A binder at this site has to cover exposed hydrocarbon while also satisfying the amides, charged side chains and backbone groups that surround it. Any polar group it buries gives up water and needs a partner in exchange. The target is a JAB domain-containing protein from Alphaproteobacteria, and the binder is a 73-residue minibinder.

Target sequence: MRPSLTQVSSVGVPKPVADATHAALFAAGRRGLEGMALWAGTQDGTAFHVREAIVPQQKGIRSDHGLAVMVDAPELQRINLHLYQAELRLLAQIHSHPTHAFHSEMDDEYAITTALGSFSIVVPDFAVDPFSIARCATYRLSPRPWWKPGSRPYWASVSARAAASMITILKD

Starting design: MKETVINKLYKLLFDAGQSDDEEEVERIIKEAKNVIKKSDKEELEEAKEDLKKEPQPSPNKKRVFKEIMKELS

The two are predicted to dock like this:
């Protein structure tokens, strides 16, 4: 039985993984679209070691109700098989917004990372600036308070300072 | 564009593969049953045939898959 992601208190992200994430988001932004990448890796107790960025085949959605990123079922199945075969688990999704970083109802609906304790990181301004956790809006999938048992989990905001201390981009 | 039954069910299976929480798996099963209940029979038959082709490698994914196929039968 593997440990819960809710136990994770530190996340190490290799610089090449962060760079690949940023490049994907930046490229989508140059087309006027939101982009998305996933972080997968291995957990050692309370420490999570990100091993790779996964940039899924994805479709940017533009509507009167906002922007979002959608990933079709065949691609989700491909990713799931890859994670299983590589013995990786999914920790986080990272996606971009045109201007302000926040988690919208559409972001909730189209979320790919859905395990308790996983992260959703929103990058502002079409990711035009260098990637920095401190400049992102970070959310963590959390259980409802104890007095509301059986309720669906929700994306709880993590302050930028807390996120930046928890998630470290490793210099190499 | 309208999200299809197959896309909804595959997303739920993907979620099940990620989960280590029994309550979350039970919620996924409940939601899958709701999706099936609200869908027309022709769409469900197409989804059933597509689902048979896909591997279900993780225990929680297999569990959810079994409940889906039972509901579709």

Nothing here is measured in a laboratory: every structure is computed, and every effect is judged from a predicted interface.

In the starting design, the binder's first helix lies across the target. Its F14 rests in a largely nonpolar patch formed by target L76, I79, N80, L90 and I112, while its K11, D15 and Q18 make hydrogen bonds along the target loop from A111 to T114. Binder D20 forms salt bridges with target R2 and R89. Further along the binder, E54 and K61 meet target Q77, and P57 meets target Y84. This is the initial working design, and each step makes substitutions in the working design of the moment.

The first step, F to N at position 14 with E to Q at position 24, is a large predicted loss for binding. The variant cannot be placed reliably, so its contacts are unknown. Binder E24 only grazes target P153, which makes the exchange of a well-seated ring for a small polar amide the likelier cause.

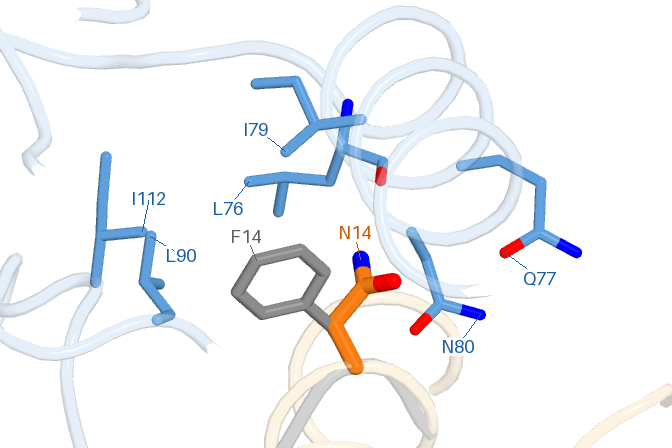
F to N at position 14, overlaid on the earlier pose near target L76, I79, N80, L90 and I112, with the old side chain gray, the new one orange and target residues blue. Throughout, dashed lines are the polar contacts of just the one model drawn; a bond that most other predictions lack is treated as absent in the text.

With F to Y at position 14 and D to N at position 20, the binder is predicted to bind much more loosely, again without a dependable pose. Tyrosine would bring a hydroxyl into the nonpolar patch, and asparagine lacks the charge that pairs with target R2 and R89. Either could be responsible.

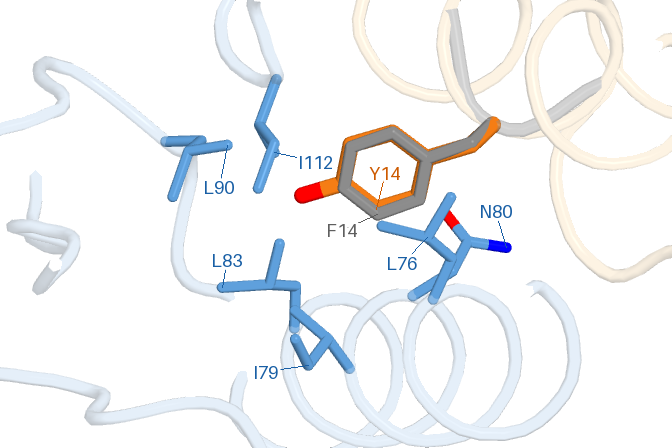
F to Y at position 14, overlaid on the earlier pose among target L76, I79, N80, L83, L90 and I112.

For F to Y at position 14 with E to G at position 54, the computed verdict is strongly detrimental, and the placement is uncertain. Glycine removes the side chain that lies against target Q77. Since tyrosine now features in two large losses with different partners, its hydroxyl is a plausible common cause, though it is never tested alone.

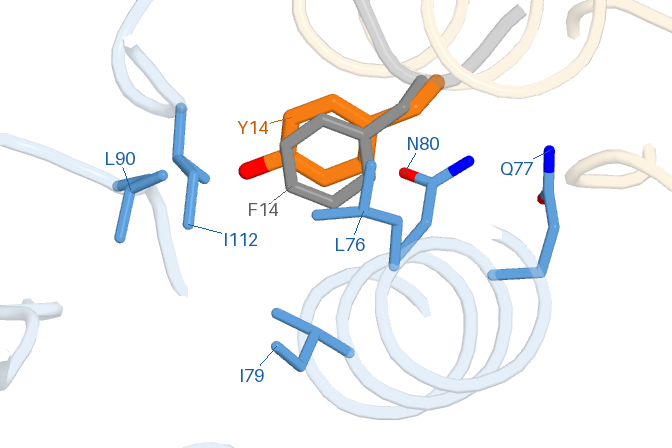
F to Y at position 14, with target L76, Q77, I79, N80, L90 and I112.

The binder bearing D to K at position 15 and D to Y at position 20 is expected to stick less well than the working design. No trustworthy pose emerges. The original aspartates engage target T114 and the two arginines, respectively, and replacing both makes the binder more positive near those arginines, which may contribute.

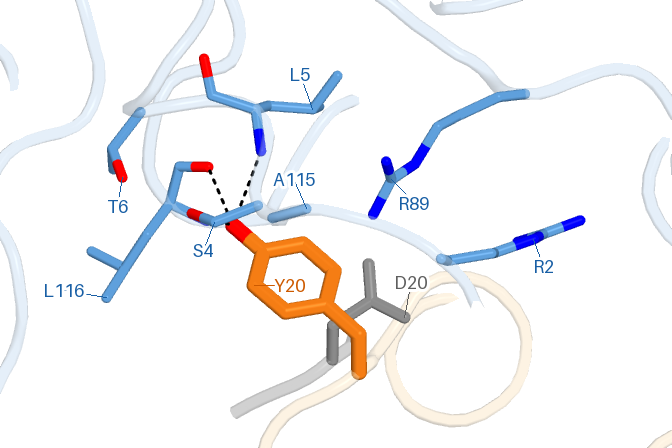
D to Y at position 20, with target R2, R89, A115 and L116 among its neighbors.

With E to N at position 54 and S to T at position 58, the predicted complex is likely no different from that of the working design. The shorter N54 scarcely reaches target Q77, whereas T58 settles against target Y84, which serine only brushes. These changes may cancel, or both may matter little.

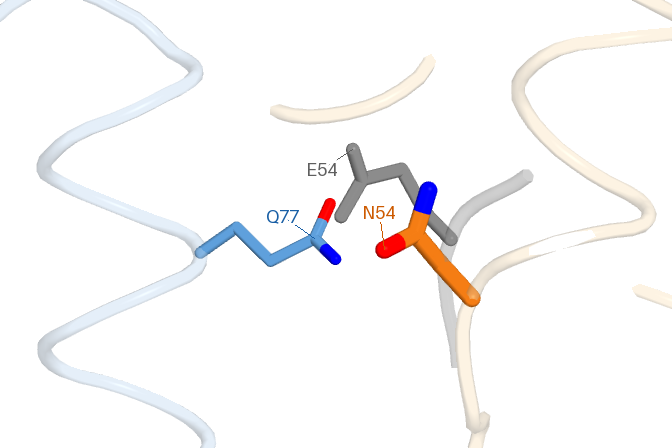
E to N at position 54, beside target Q77.

The binder bearing F to I at position 14 and Q to N at position 18 underperforms the working design in the prediction and has no reliable pose. Isoleucine is nonpolar but branches close to the backbone, so it may fit the patch poorly. Asparagine may be too short to keep the hydrogen bonds of Q18 to target I112 and T114. The two effects cannot be separated.

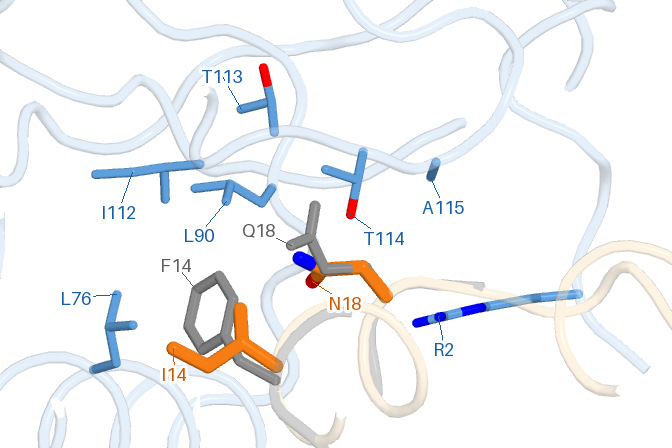
Q to N at position 18 and F to I at position 14, overlaid on the earlier pose near target R2, L76, L90, I112 and T114.

S to V at position 58 is predicted to be binding-neutral. Like threonine, valine makes fuller contact with target Y84 than serine does, so a little more surface against this ring appears to earn nothing.

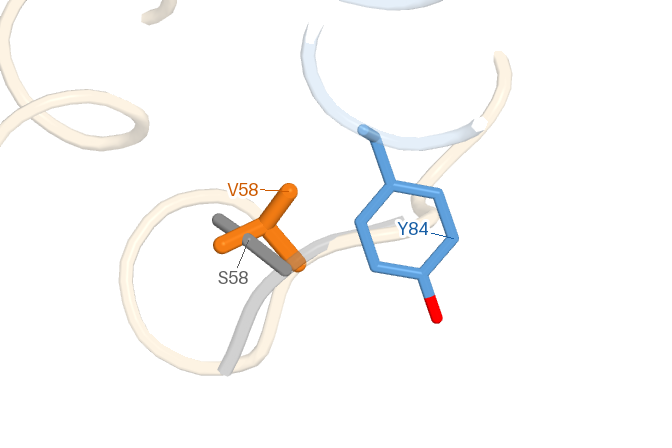
S to V at position 58, beside target Y84.

With D to G at position 15 and P to K at position 57, the modelled binder holds the target more loosely. G15 loses the hydrogen bond to target T114 and nearly all contact with it, and K57 finds no stable partner where proline lies against target Y84. Glycine also tends to destabilize a helix. New contacts from binder E3 to target Y110 and from binder N7 to the target V71 backbone evidently do not compensate.

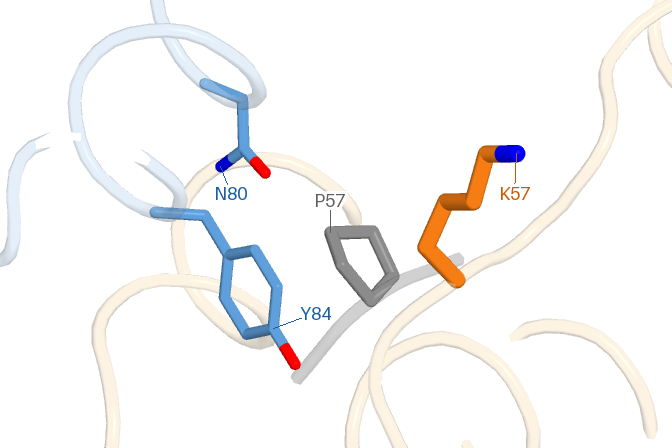
P to K at position 57, with target N80 and Y84.

The computed verdict on K to R at position 11 with D to G at position 20 is detrimental, and the pose is unresolved. Binder K11 lies along target L76 and donates a hydrogen bond to the target A111 backbone, an arrangement that the broader guanidinium may not reproduce. Glycine also forfeits the salt bridges at position 20. The working design is still the starting sequence.

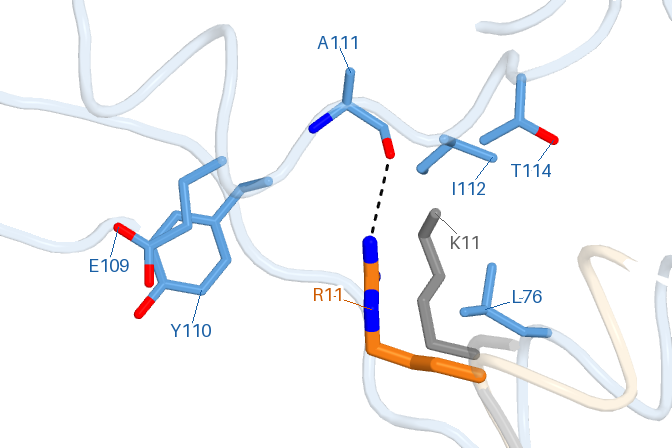
K to R at position 11, with target L76, E109, Y110, A111, I112 and T114.

The binder bearing F to L at position 14 and K to Q at position 61 is predicted to stick far better than the working design. The pose shifts. L14 faces the same patch as phenylalanine but touches it only lightly, and Q61 hydrogen-bonds to target N80, where lysine bonds to target Q77. Binder M1 and E3 gain backbone hydrogen bonds to target Y110. A smaller nonpolar side chain may let the helix settle differently, but neither substitution can be credited alone. Both are carried into the new working design.

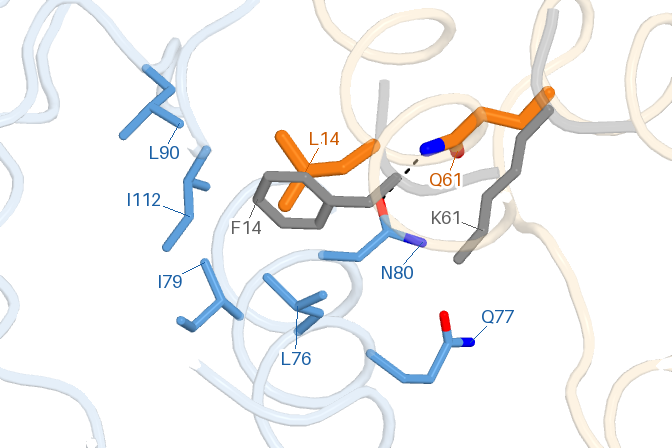
F to L at position 14 and K to Q at position 61, with target L76, Q77, I79, N80, L90 and I112.

With L to K at position 14 and G to L at position 17, the modelled complex is likely much looser. K14 makes hydrogen bonds to target T114 and the I112 backbone, and L17 adds contact with target N80 and Y84. However, binder Q56 loses its bonds to target Q77 and N80, and binder K11 its bond to the target E109 backbone. Charge beside the nonpolar patch, or bulk in place of glycine, may cost more than the new contacts return.

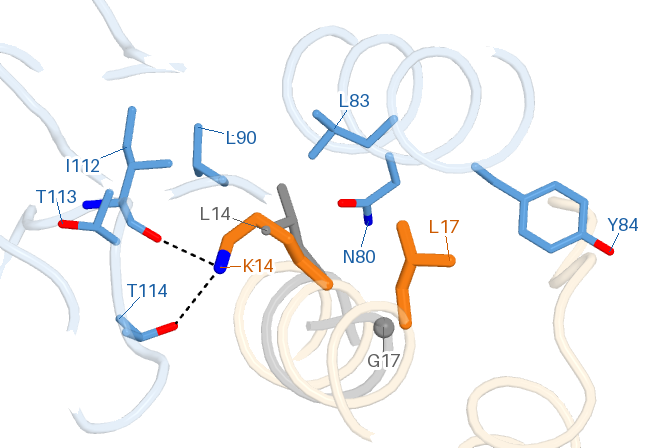
L to K at position 14 and G to L at position 17, with target N80, Y84, L90, I112 and T114.

The binder bearing E to L at position 3 is computed to underperform the working design. Leucine removes a close approach to the like-charged target E109 and lies against target M70, E109 and Y110. Yet the position's backbone hydrogen bond to target Y110 disappears, as does the hold of binder N7 on target D72 and A73. The start of the helix apparently seats less well.

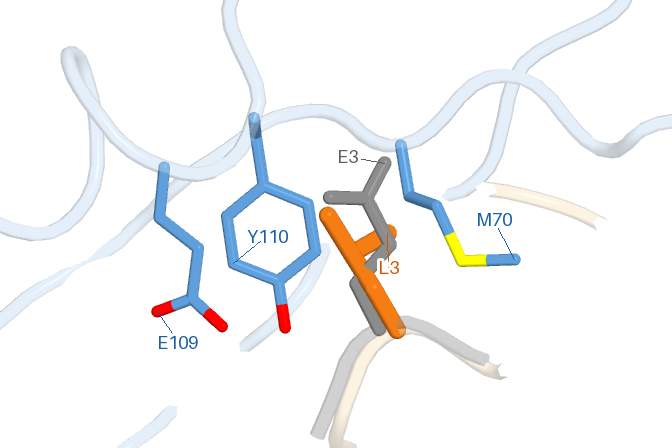
E to L at position 3, with target M70, E109 and Y110.

E to D at position 3 with E to S at position 24 is binding-neutral in the prediction. D3 makes a backbone hydrogen bond to target E109, and binder K2 takes over from binder M1 in bonding to target Y110. S24 gives up the contact that E24 makes with target L116 in the current pose. Either acid thus seems tolerable at position 3, and the working design is unchanged.

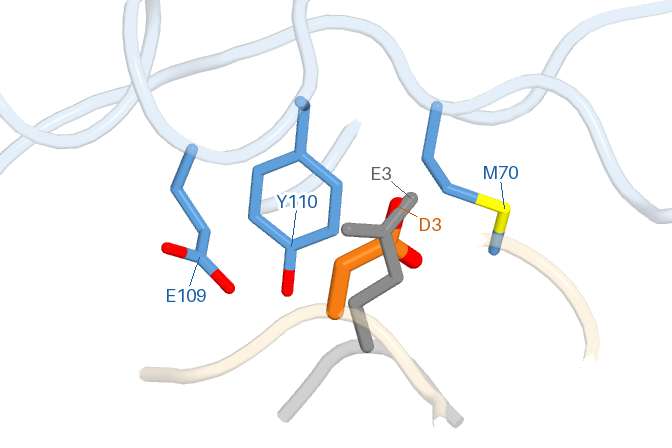
E to D at position 3, with target M70, E109 and Y110.

With D to E at position 15 and Q to I at position 61, binding is predicted to be looser. E15 keeps the hydrogen bond to target T114 but loses aspartate's contacts with target A115. I61 cannot hydrogen-bond to target N80, and binder Q56 also loses its bonds to target Q77 and N80. Disruption of this amide network is a reasonable explanation, although position 15 may share the blame.

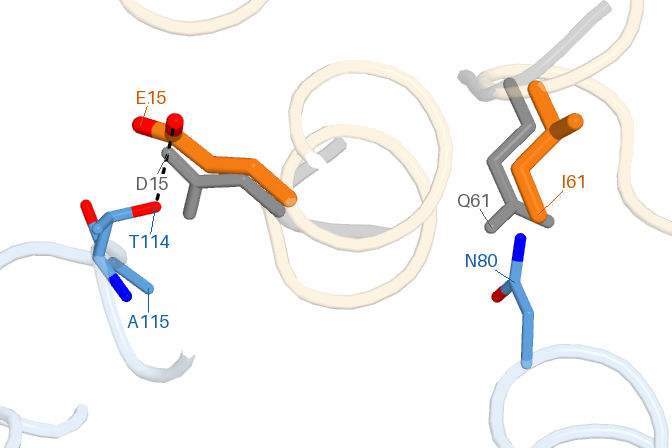
D to E at position 15 and Q to I at position 61, with target N80, T114 and A115.

For D to L at position 15, the computed verdict is beneficial. Leucine gives up aspartate's hydrogen bonds to target T114 and the A115 backbone but stays in contact with both residues. Their methyl groups plausibly suit a nonpolar neighbor, which avoids the cost of stripping water from a charge and also favors a helix. This reading fits the earlier losses involving lysine, glutamate and glycine here. L15 joins the working design.

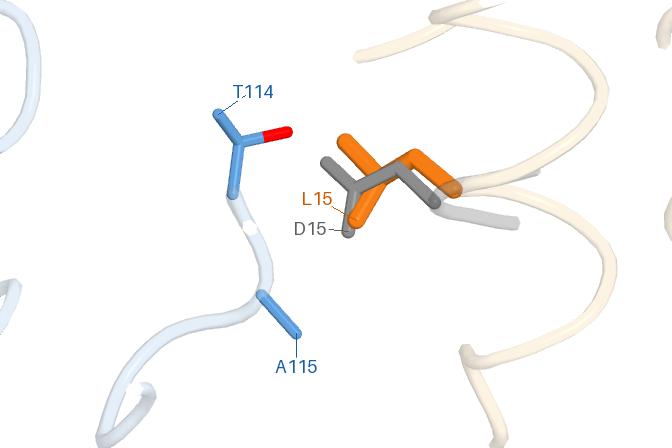
D to L at position 15, with target T114 and A115.

The binder bearing L to E at position 14 is expected to stick far less well than the working design, and it has no credible pose. This substitution is made alone, so the loss belongs to position 14. However light leucine's contact, a carboxylate facing target L76, I79, L90 and I112 would probably lose water without finding a compensating charge.

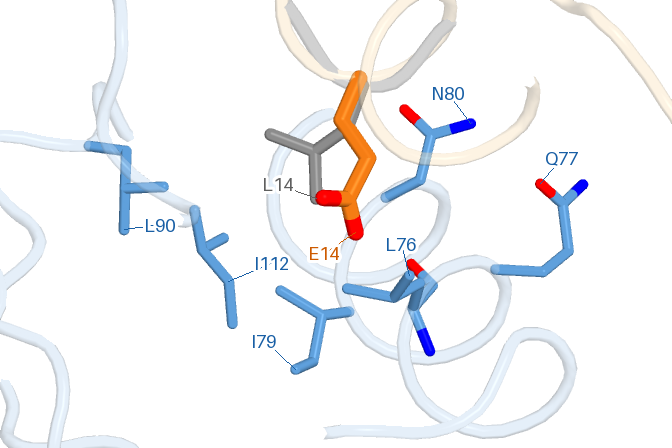
L to E at position 14, overlaid on the earlier pose near target L76, Q77, I79, N80, L90 and I112.

The best design overall carries F to L at position 14, D to L at position 15 and K to Q at position 61. It is predicted to bind far better than the starting design, with a confidently modelled interface.

Final design: MKETVINKLYKLLLLAGQSDDEEEVERIIKEAKNVIKKSDKEELEEAKEDLKKEPQPSPNQKRVFKEIMKELS

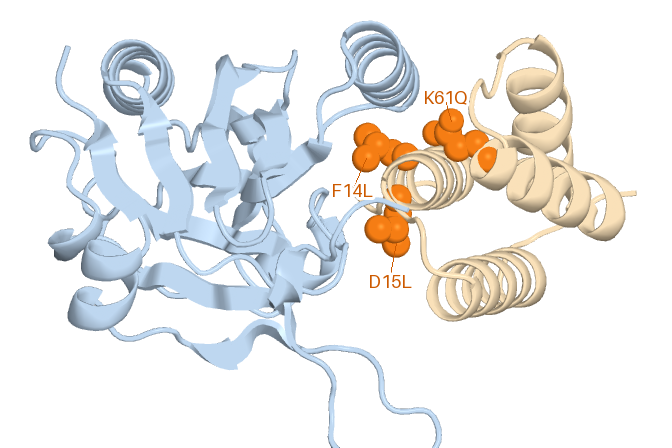
The final complex, with the target pale blue, the binder pale orange and side chains that differ from the start as orange spheres.

For this target, the predictions favor a helix with a nonpolar side chain at position 14, facing target L76, I79, L90 and I112, and another at position 15, against target T114 and A115. Leucine serves at both. Around them, the favored design keeps binder N7, K11 and Q18 bonded to the target backbone, Y10 against target A73, L76 and Q77, and an acid at position 20 beside target R2. On the other flank, binder Q56 and Q61 offer amides to target Q77 and N80, and P57 lies against target L81 and Y84. The case for retaining these surrounding residues rests on modelled contacts and paired substitutions, while positions 24, 54 and 58 appear to allow some variation. The predictions argue most strongly against polar or charged groups at position 14. They also disfavor leucine at position 3 and, less certainly, bulk at position 17, loss of the acid at position 20 and loss of the amide at position 61.